# Designing a nanobody against a Streptomyces DUF6221 family protein

Target, a DUF6221 family protein from Streptomyces: MIELIRWLGEQLDEDERIARAAADYDDGAAHDVVGPPGTWSCLDEAQWFGPQYRGGVIAPRIGQVNAPELGAHTARHDPARVLREIEAKRDLVRFATGIHDHHETFTTGVAARLEKTLRLYALAYADRPGYREEWKP

Starting nanobody, numbered sequentially like the target: EVQLQASGGGLVQPGGSLRLSCAASGITFRGVLLSWYRQAPGKQREVVATIFNELLIFYQDSVEGRFTISRDMAKNTVYLQMNSLKPEDTAVYFCNAADPGRPDGNYWGQGTQVTVSS

In silico complex, binder last:
């Protein structure tokens, strides 16, 4: 369990770094962005995605795609959403770390369920270096 | 300096109730495991209940349904409500704070005696 906890924490660290960089991206255009950092929308006619600006003006654009479903997917998985998902996973990883490091004499039923839950979350990262096939369900 | 001060112990009859409190200073509760442990004479110290947040709460099987751990973030205090007390709950109860982000982040309060006797 400790190797899974450590490795999964490292995957969350890398994903958080990338998501924060995307949330803080500024191409130098001076506009009032509306909403939390890293919140994106998609305009179907323009197939554009990125932050909304005060007054509804869209500049600068983060990106443009050839199909509206690509823009909708990209905007729906914006940095703000990714960071909220990472935060929830970190609470679980921190709880598991605390159980492992500070409660080793604790009864094992919850610890066993927690390990299985962590293995399920680790499937999202099964293509990354250091993933161990023994963690697969 | 982190300090934990437990209180609320005492003598109670079987079936009775007690509420333990643990006031903390020098630490905030966000991202920290808060636990109650107990130690009966001649036995190893055992965890009774742990809270990380309102969704991540764990109880020892023997106390589940009878004991409730909670925390008050504004008062920086963790509680253990003990209902339907049994003689086997007699022990010294300790509060613990464990910060998973710090290797030396394991802190203990002084114990408070709980005695369940007719």
């Amino acid at each position: 369990m400790i190797e899974l906890i450590r490795w999964l924490g490292e995957q969350l660290d890398e994903d958080e770094r990338i998501a924060r960089a995307a949330a803080d991206y500024d191409d130098g255009a001076a506009h009032d962005v509306v909403g939390p950092p890293g919140t994106w929308s998609c305009l179907d006619e323009a197939q554009w995605f990125g932050p909304q600006y005060r007054g509804g003006v869209i500049a600068p654009r983060i990106g443009q795609v050839n199909a509206p479903e690509l823009g909708a997917h990209t905007a729906r998985h914006d940095p703000a959403r990714v960071l909220r998902e990472i935060e929830a996973k970190r609470d679980l990883v921190r709880f598991a770390t605390g159980i492992h490091d500070h409660h080793e004499t604790f009864t094992t039923g919850v610890a066993a369920r927690l390990e299985k839950t962590l293995r399920l979350y680790a499937l999202a990262y099964a293509d990354r270096p250091g993933y161990r096939e023994e963690w697969k369900p | 300096e982190v300090q934990l001060q437990a209180s609320g112990g005492g003598l109670v009859q079987p079936g009775g109730s007690l509420r333990l409190s643990c006031a903390a200073s020098g630490i905030t509760f966000r991202g920290v495991l808060l636990s109650w442990y107990r130690q009966a004479p001649g036995k190893q110290r055992e965890v009774v209940a742990t809270i990380f947040n309102e969704l991540l709460i764990f109880y020892q099987d023997s106390v589940e349904g009878r004991f409730t751990i909670s925390r008050d973030m504004a008062k920086n205090t963790v509680y253990l409500q003990m209902n339907s007390l049994k003689p086997e709950d007699t022990a010294v109860y300790f509060c613990n704070a464990a910060d998973p982000g710090r290797p030396d982040g394991n802190y203990w309060g002084q114990g408070t005696q709980v005695t369940v006797s007719s």

All structures and changes in binding described here were predicted by computation, and none was measured.

## 1. F52Y

With F52Y in the binder, binding was predicted to be poorer. F52, in CDR2, had rested against D91, R94 and F95 on a target helix. Tyrosine adds only a hydroxyl to that ring, yet the variant could not be placed confidently on the target, so its contacts offered no explanation. The starting design remained the lead.

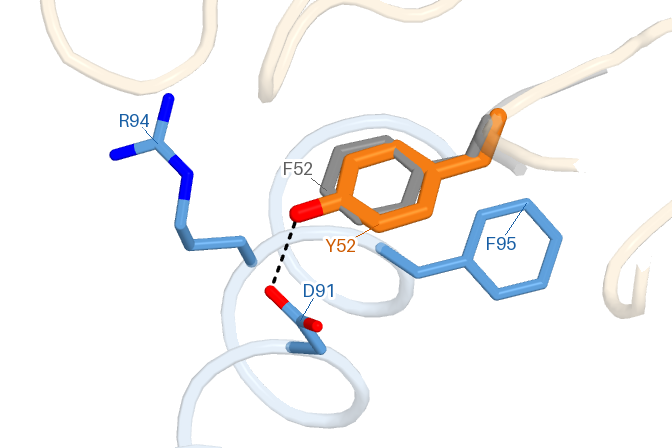
F52Y beside target D91, R94 and F95, with the old side chain gray, the new one orange and target residues blue. These views use one predicted model apiece and draw its polar contacts as dashes; the text goes by what most predictions agree on, which may be fewer bonds.

## 2. A98Q

Against the current lead, A98Q was computed to bind more weakly. The binder's A98, in CDR3, had set its methyl group against target H102. Glutamine is longer, more flexible and polar, and may have found no suitable partner there, but no reliable complex emerged to test that idea. The substitution was dropped.

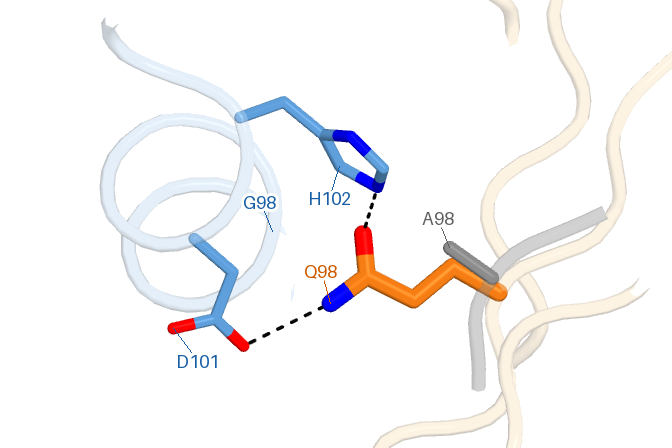
A98Q with target G98, D101 and H102.

## 3. L33I + L56F

The model indicated that L33I + L56F weakened the interface. Binder L33, in CDR1, had covered target F95 and G98, while L56, in CDR2, also leaned on F95. Both substitutions kept hydrophobic character but altered shape. The variant's placement was uncertain, neither change could be blamed separately, and both were discarded.

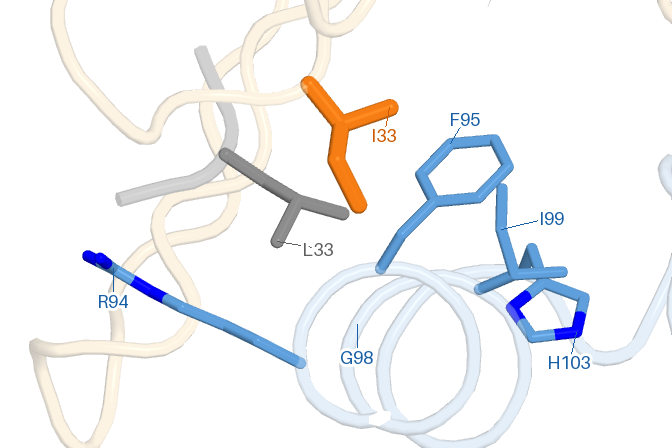
L33I with target R94, F95, G98, I99 and H103.

## 4. S35F + T50P + N53R + A98G

Making S35F + T50P + N53R + A98G was expected to give poorer binding. Binder S35 had hydrogen-bonded to target H103, and A98 had met H102. Binder T50 had only grazed target F95, H103 and F106, as N53 had D91. Phenylalanine removed a hydrogen-bonding hydroxyl, and proline could have distorted the strand leading into CDR2. Without a dependable pose these remained guesses, and the lead stood.

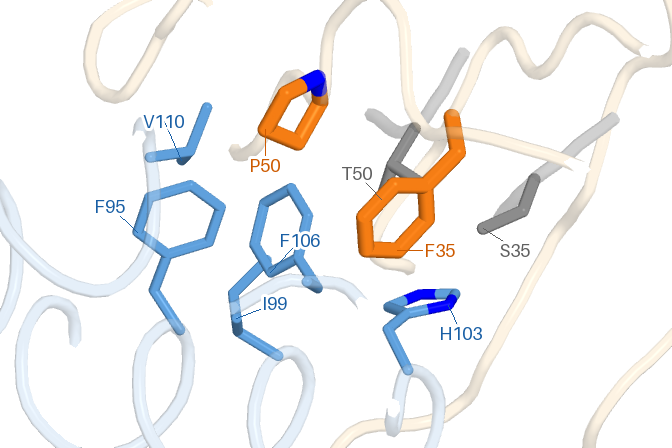
T50P and S35F with target F95, I99, H103, F106 and V110.

## 5. G31H

G31H and the current lead were about equivalent in predicted binding. Binder G31, in CDR1, had made no consistent contact. Histidine, which can both donate and accept hydrogen bonds, bonded to target E87 and R94 and lay against R94. These bonds may only have repaid the cost of displacing water from charged groups. The substitution was not adopted at this step.

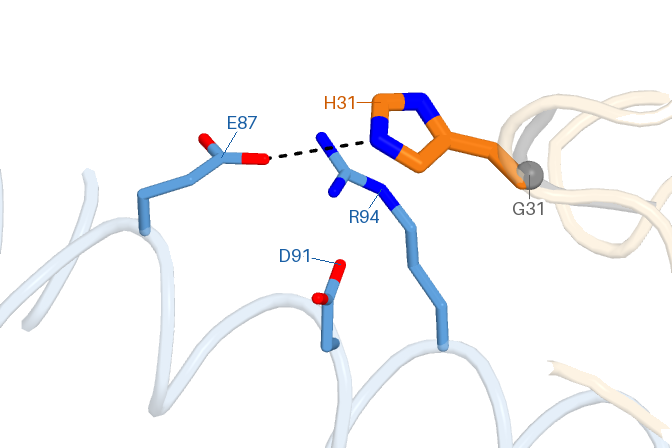
G31H with target E87, D91 and R94.

## 6. F52H + F58I + P100D + N106T

According to the model, F52H + F58I + P100D + N106T greatly weakened the interface. In the lead, binder F52 had covered target D91, R94 and F95, and binder F58 had touched V110. In CDR3, P100 had sat on target T97 and G98, and N106 had brushed H102. The variant had no trustworthy pose. Losing nonpolar surface at several sites was a plausible cause, and the set was rejected.

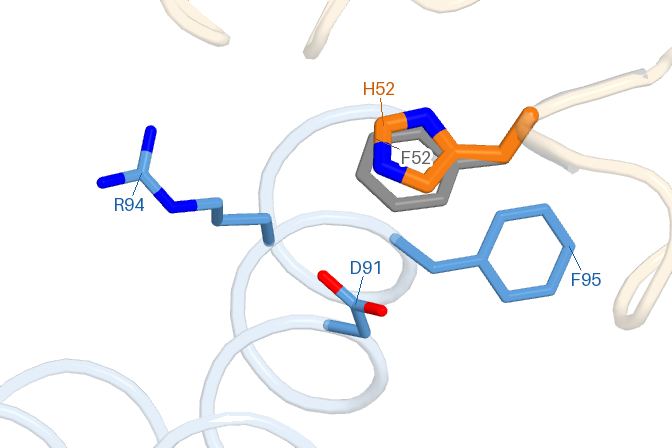
F52H, laid onto the earlier design's pose, with target D91, R94 and F95.

## 7. S35T + F52W

With S35T + F52W, binding was likely to be comparable. Binder T35 kept serine's hydrogen bond to target H103 and added close packing there. Binder W52 retained the contacts with target D91, R94 and F95 and gained a hydrogen bond to D91, while binder F58 now reached F95. The site apparently had room for a larger ring, but the extra contacts brought no clear gain, and the lead was unchanged.

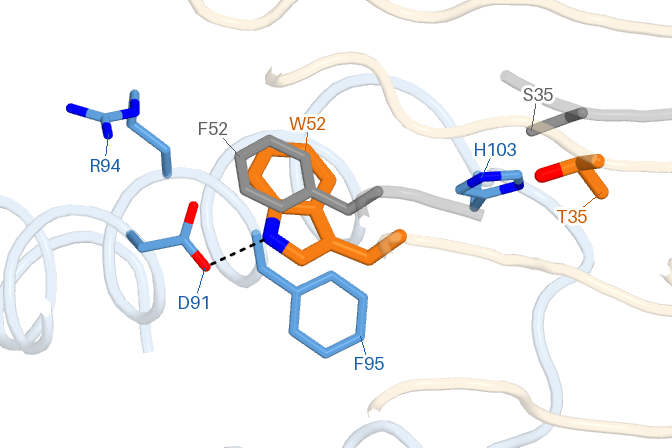
F52W and S35T with target D91, R94, F95 and H103.

## 8. R30E + F52I + N53S + A98G

Relative to the current lead, R30E + F52I + N53S + A98G was predicted to be far weaker. Binder R30 had lacked a steady partner, and N53 had only skimmed target D91. The likelier losses were the F52 ring over target D91, R94 and F95, and the A98 methyl against target H102. No convincing complex was obtained to separate these effects, and nothing was kept.

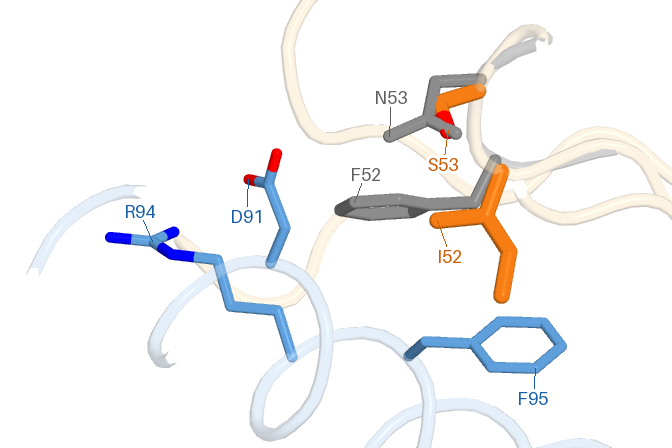
F52I and N53S, laid onto the earlier design's pose, with target D91, R94 and F95.

## 9. L33A

The model suggested that L33A severely weakened the interface. Binder L33 had fitted against target F95 and G98, where glycine's lack of a side chain leaves room on the helix surface. Alanine was probably too short to fill that space. The variant's pose was unresolved, but this lone substitution showed how much the prediction depended on the leucine, which stayed.

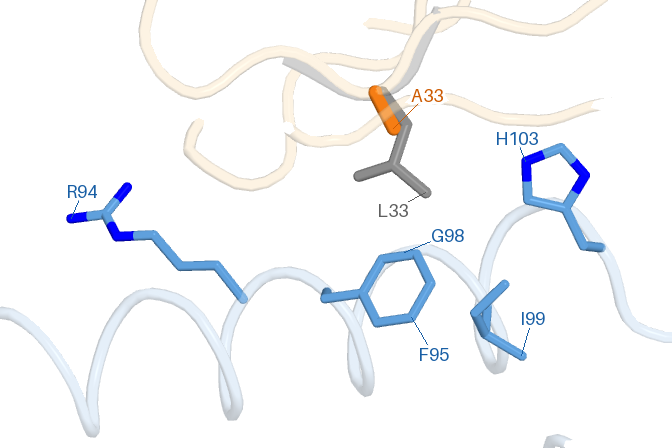
L33A, laid onto the earlier design's pose, with target R94, F95, G98, I99 and H103.

## 10. F52Y + L56Y + F58V + N106W

Once F52Y + L56Y + F58V + N106W was made, binding was predicted to be better. Binder Y52 kept its hold on target D91, R94 and F95 and hydrogen-bonded to D91. Binder Y56 extended leucine's contact with F95 to target D91 and L92. The smaller V58 still met target V110 and also reached F95 and F106. Binder W106 lay against target H102, which asparagine had hardly reached.

Broader coverage of the helical surface probably helped, though no single substitution could be credited. F52Y alone had fared worse in step 1, so its effect seemed to depend on its companions. All four were carried forward in the new lead.

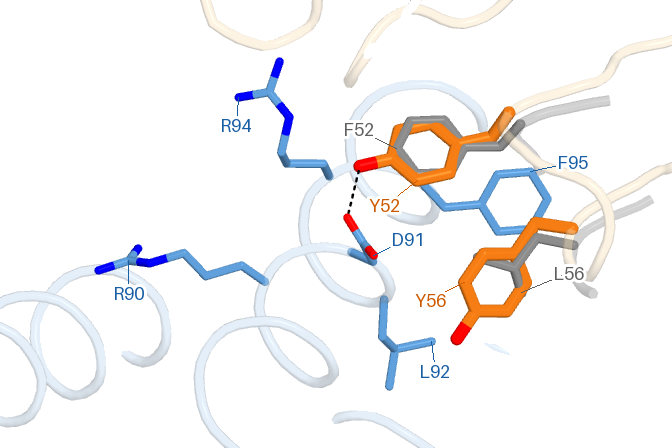
F52Y and L56Y with target R90, D91, L92, R94 and F95.

## 11. T50I

Compared with the current lead, T50I was stronger in modelled binding. Binder T50 had made only glancing contact with target F106, whereas isoleucine packed against target H103. Binder P100 gained contact with target G98, and V58 lost F95 and F106. Isoleucine keeps threonine's branched shape while replacing the hydroxyl with hydrocarbon, which probably suited this largely nonpolar pocket. T50I joined the lead.

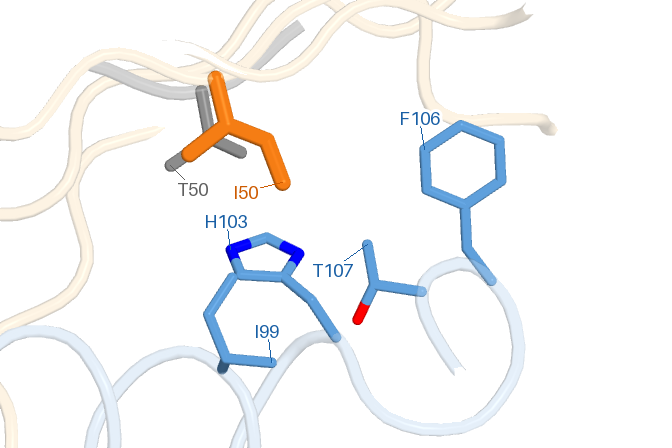
T50I with target I99, H103, F106 and T107.

## 12. G31K + L33F + D99R + P103M

In the model, G31K + L33F + D99R + P103M sharply weakened the interface. Binder G31 had by now formed a backbone hydrogen bond to target R94. Lysine made a salt bridge with target E87 but put its positive charge beside R94. Binder D99R also removed a salt bridge to that arginine, so both changes plausibly made its surroundings less favorable.

Binder F33 kept target F95 and G98 but traded I99 for H103, and M103 lost proline's faint contact with target H102. Binder V58 regained target F95 and F106, while A98 and P100 lost H102 and G98, respectively. The set was discarded.

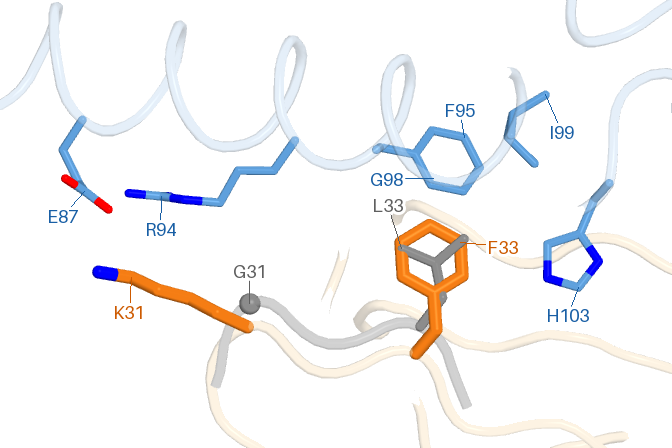
L33F and G31K with target E87, R94, F95, G98, I99 and H103.

## 13. L33A + S35I + V58Y + G101A

With L33A + S35I + V58Y + G101A, binding was expected to be much poorer. Binder L33 had covered target F95, G98 and I99, and V58 had met V110. Binder S35 had been only loosely near target H103, and binder G101 near target T97 and D101. No pose was credible. Given step 9, L33A might have sufficed to cause the loss, leaving the other changes hard to judge. None was retained.

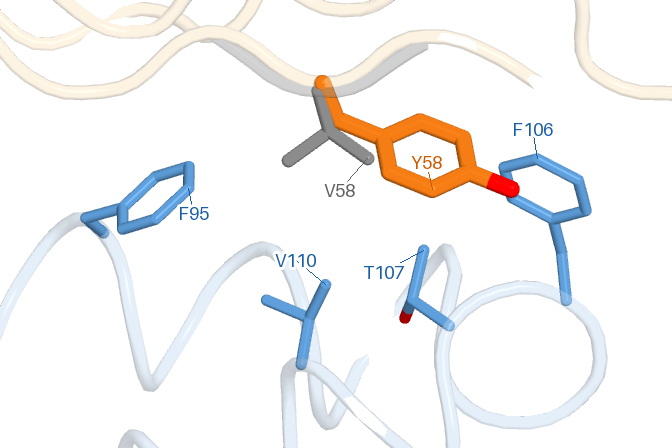
V58Y, laid onto the earlier design's pose, with target F95, F106, T107 and V110.

## 14. I50L + P100V

Set against the current lead, I50L + P100V was computed to be far weaker. Binder L50 left target H103 for F95, I99 and F106, and V100 kept proline's contacts with target R94, T97 and G98. Binder V58 gained target F106, while G31 lost its backbone bond to R94. These contacts hardly explained so large a drop. Proline's rigidity or isoleucine's branching may have mattered, and both residues stayed.

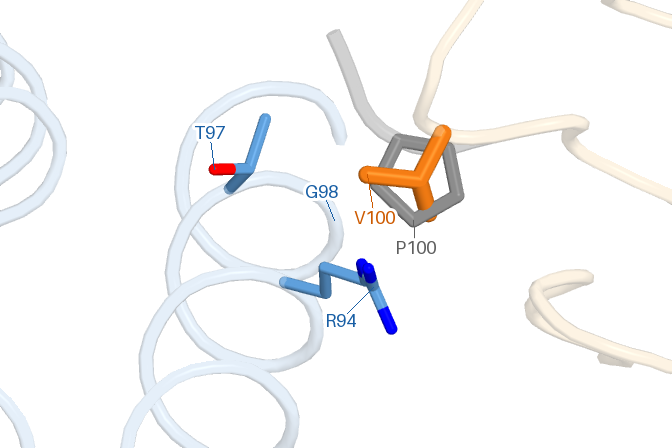
P100V with target R94, T97 and G98.

## 15. G31H + A98H

The model predicted that G31H + A98H strengthened the interface. Binder H31 replaced glycine's backbone bond with hydrogen bonds to target E87 and R94, and lay along R94. Binder H98 gave up alanine's contact with target H102, settled against G98 and D101, and hydrogen-bonded to D101.

The pose shifted. Binder S35 and the framework residue Y37 now hydrogen-bonded to target H102, while Y37 and I50 left H103. G31H had been neutral in step 5, which hinted at a role for A98H, but the background had since changed and A98H was never tried alone. Both were kept.

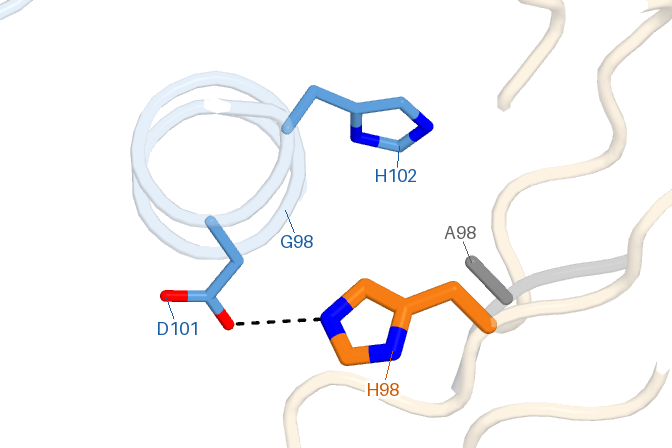
A98H with target G98, D101 and H102.

## The final design

The best design carried G31H + T50I + F52Y + L56Y + F58V + A98H + N106W. Its predicted binding was far better than that of the start, with moderate confidence in the interface.

Final nanobody: EVQLQASGGGLVQPGGSLRLSCAASGITFRHVLLSWYRQAPGKQREVVAIIYNELYIVYQDSVEGRFTISRDMAKNTVYLQMNSLKPEDTAVYFCNAHDPGRPDGWYWGQGTQVTVSS

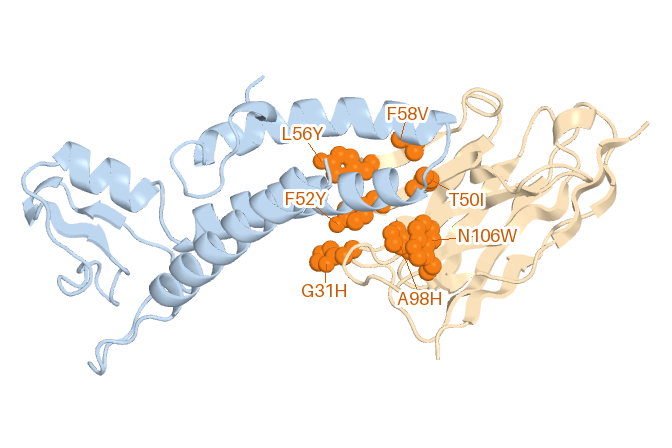
The final complex, with the target pale blue, the binder pale orange and side chains that differ from the start as orange spheres.

## What this target wants from a binder

The predictions favored hydrophobic cover over target F95, G98 and I99. Leucine at binder position 33 was best supported, since every variant replacing it fared worse. Isoleucine at 50, ending against target I99 and H102, improved on threonine. Aromatic rings at binder 52 and 56 covered the region around target D91 and F95, with tyrosines succeeding as part of a combination. Binder V47, V58 and Q60 lined the patch around target F106 and V110, and P100 rested on R94 and T97.

Around this core, the predictions favored hydrogen-bonding side chains: binder H31 for target E87 and R94, H98 for target D101, and S35 and Y37 for target H102, with binder W106 lying alongside. They argued against shortening binder L33 or placing glutamine at 98. Less directly, because these changes came in groups, they disfavored positive charge near target R94, loss of the ring at binder 52, and replacement of binder P100.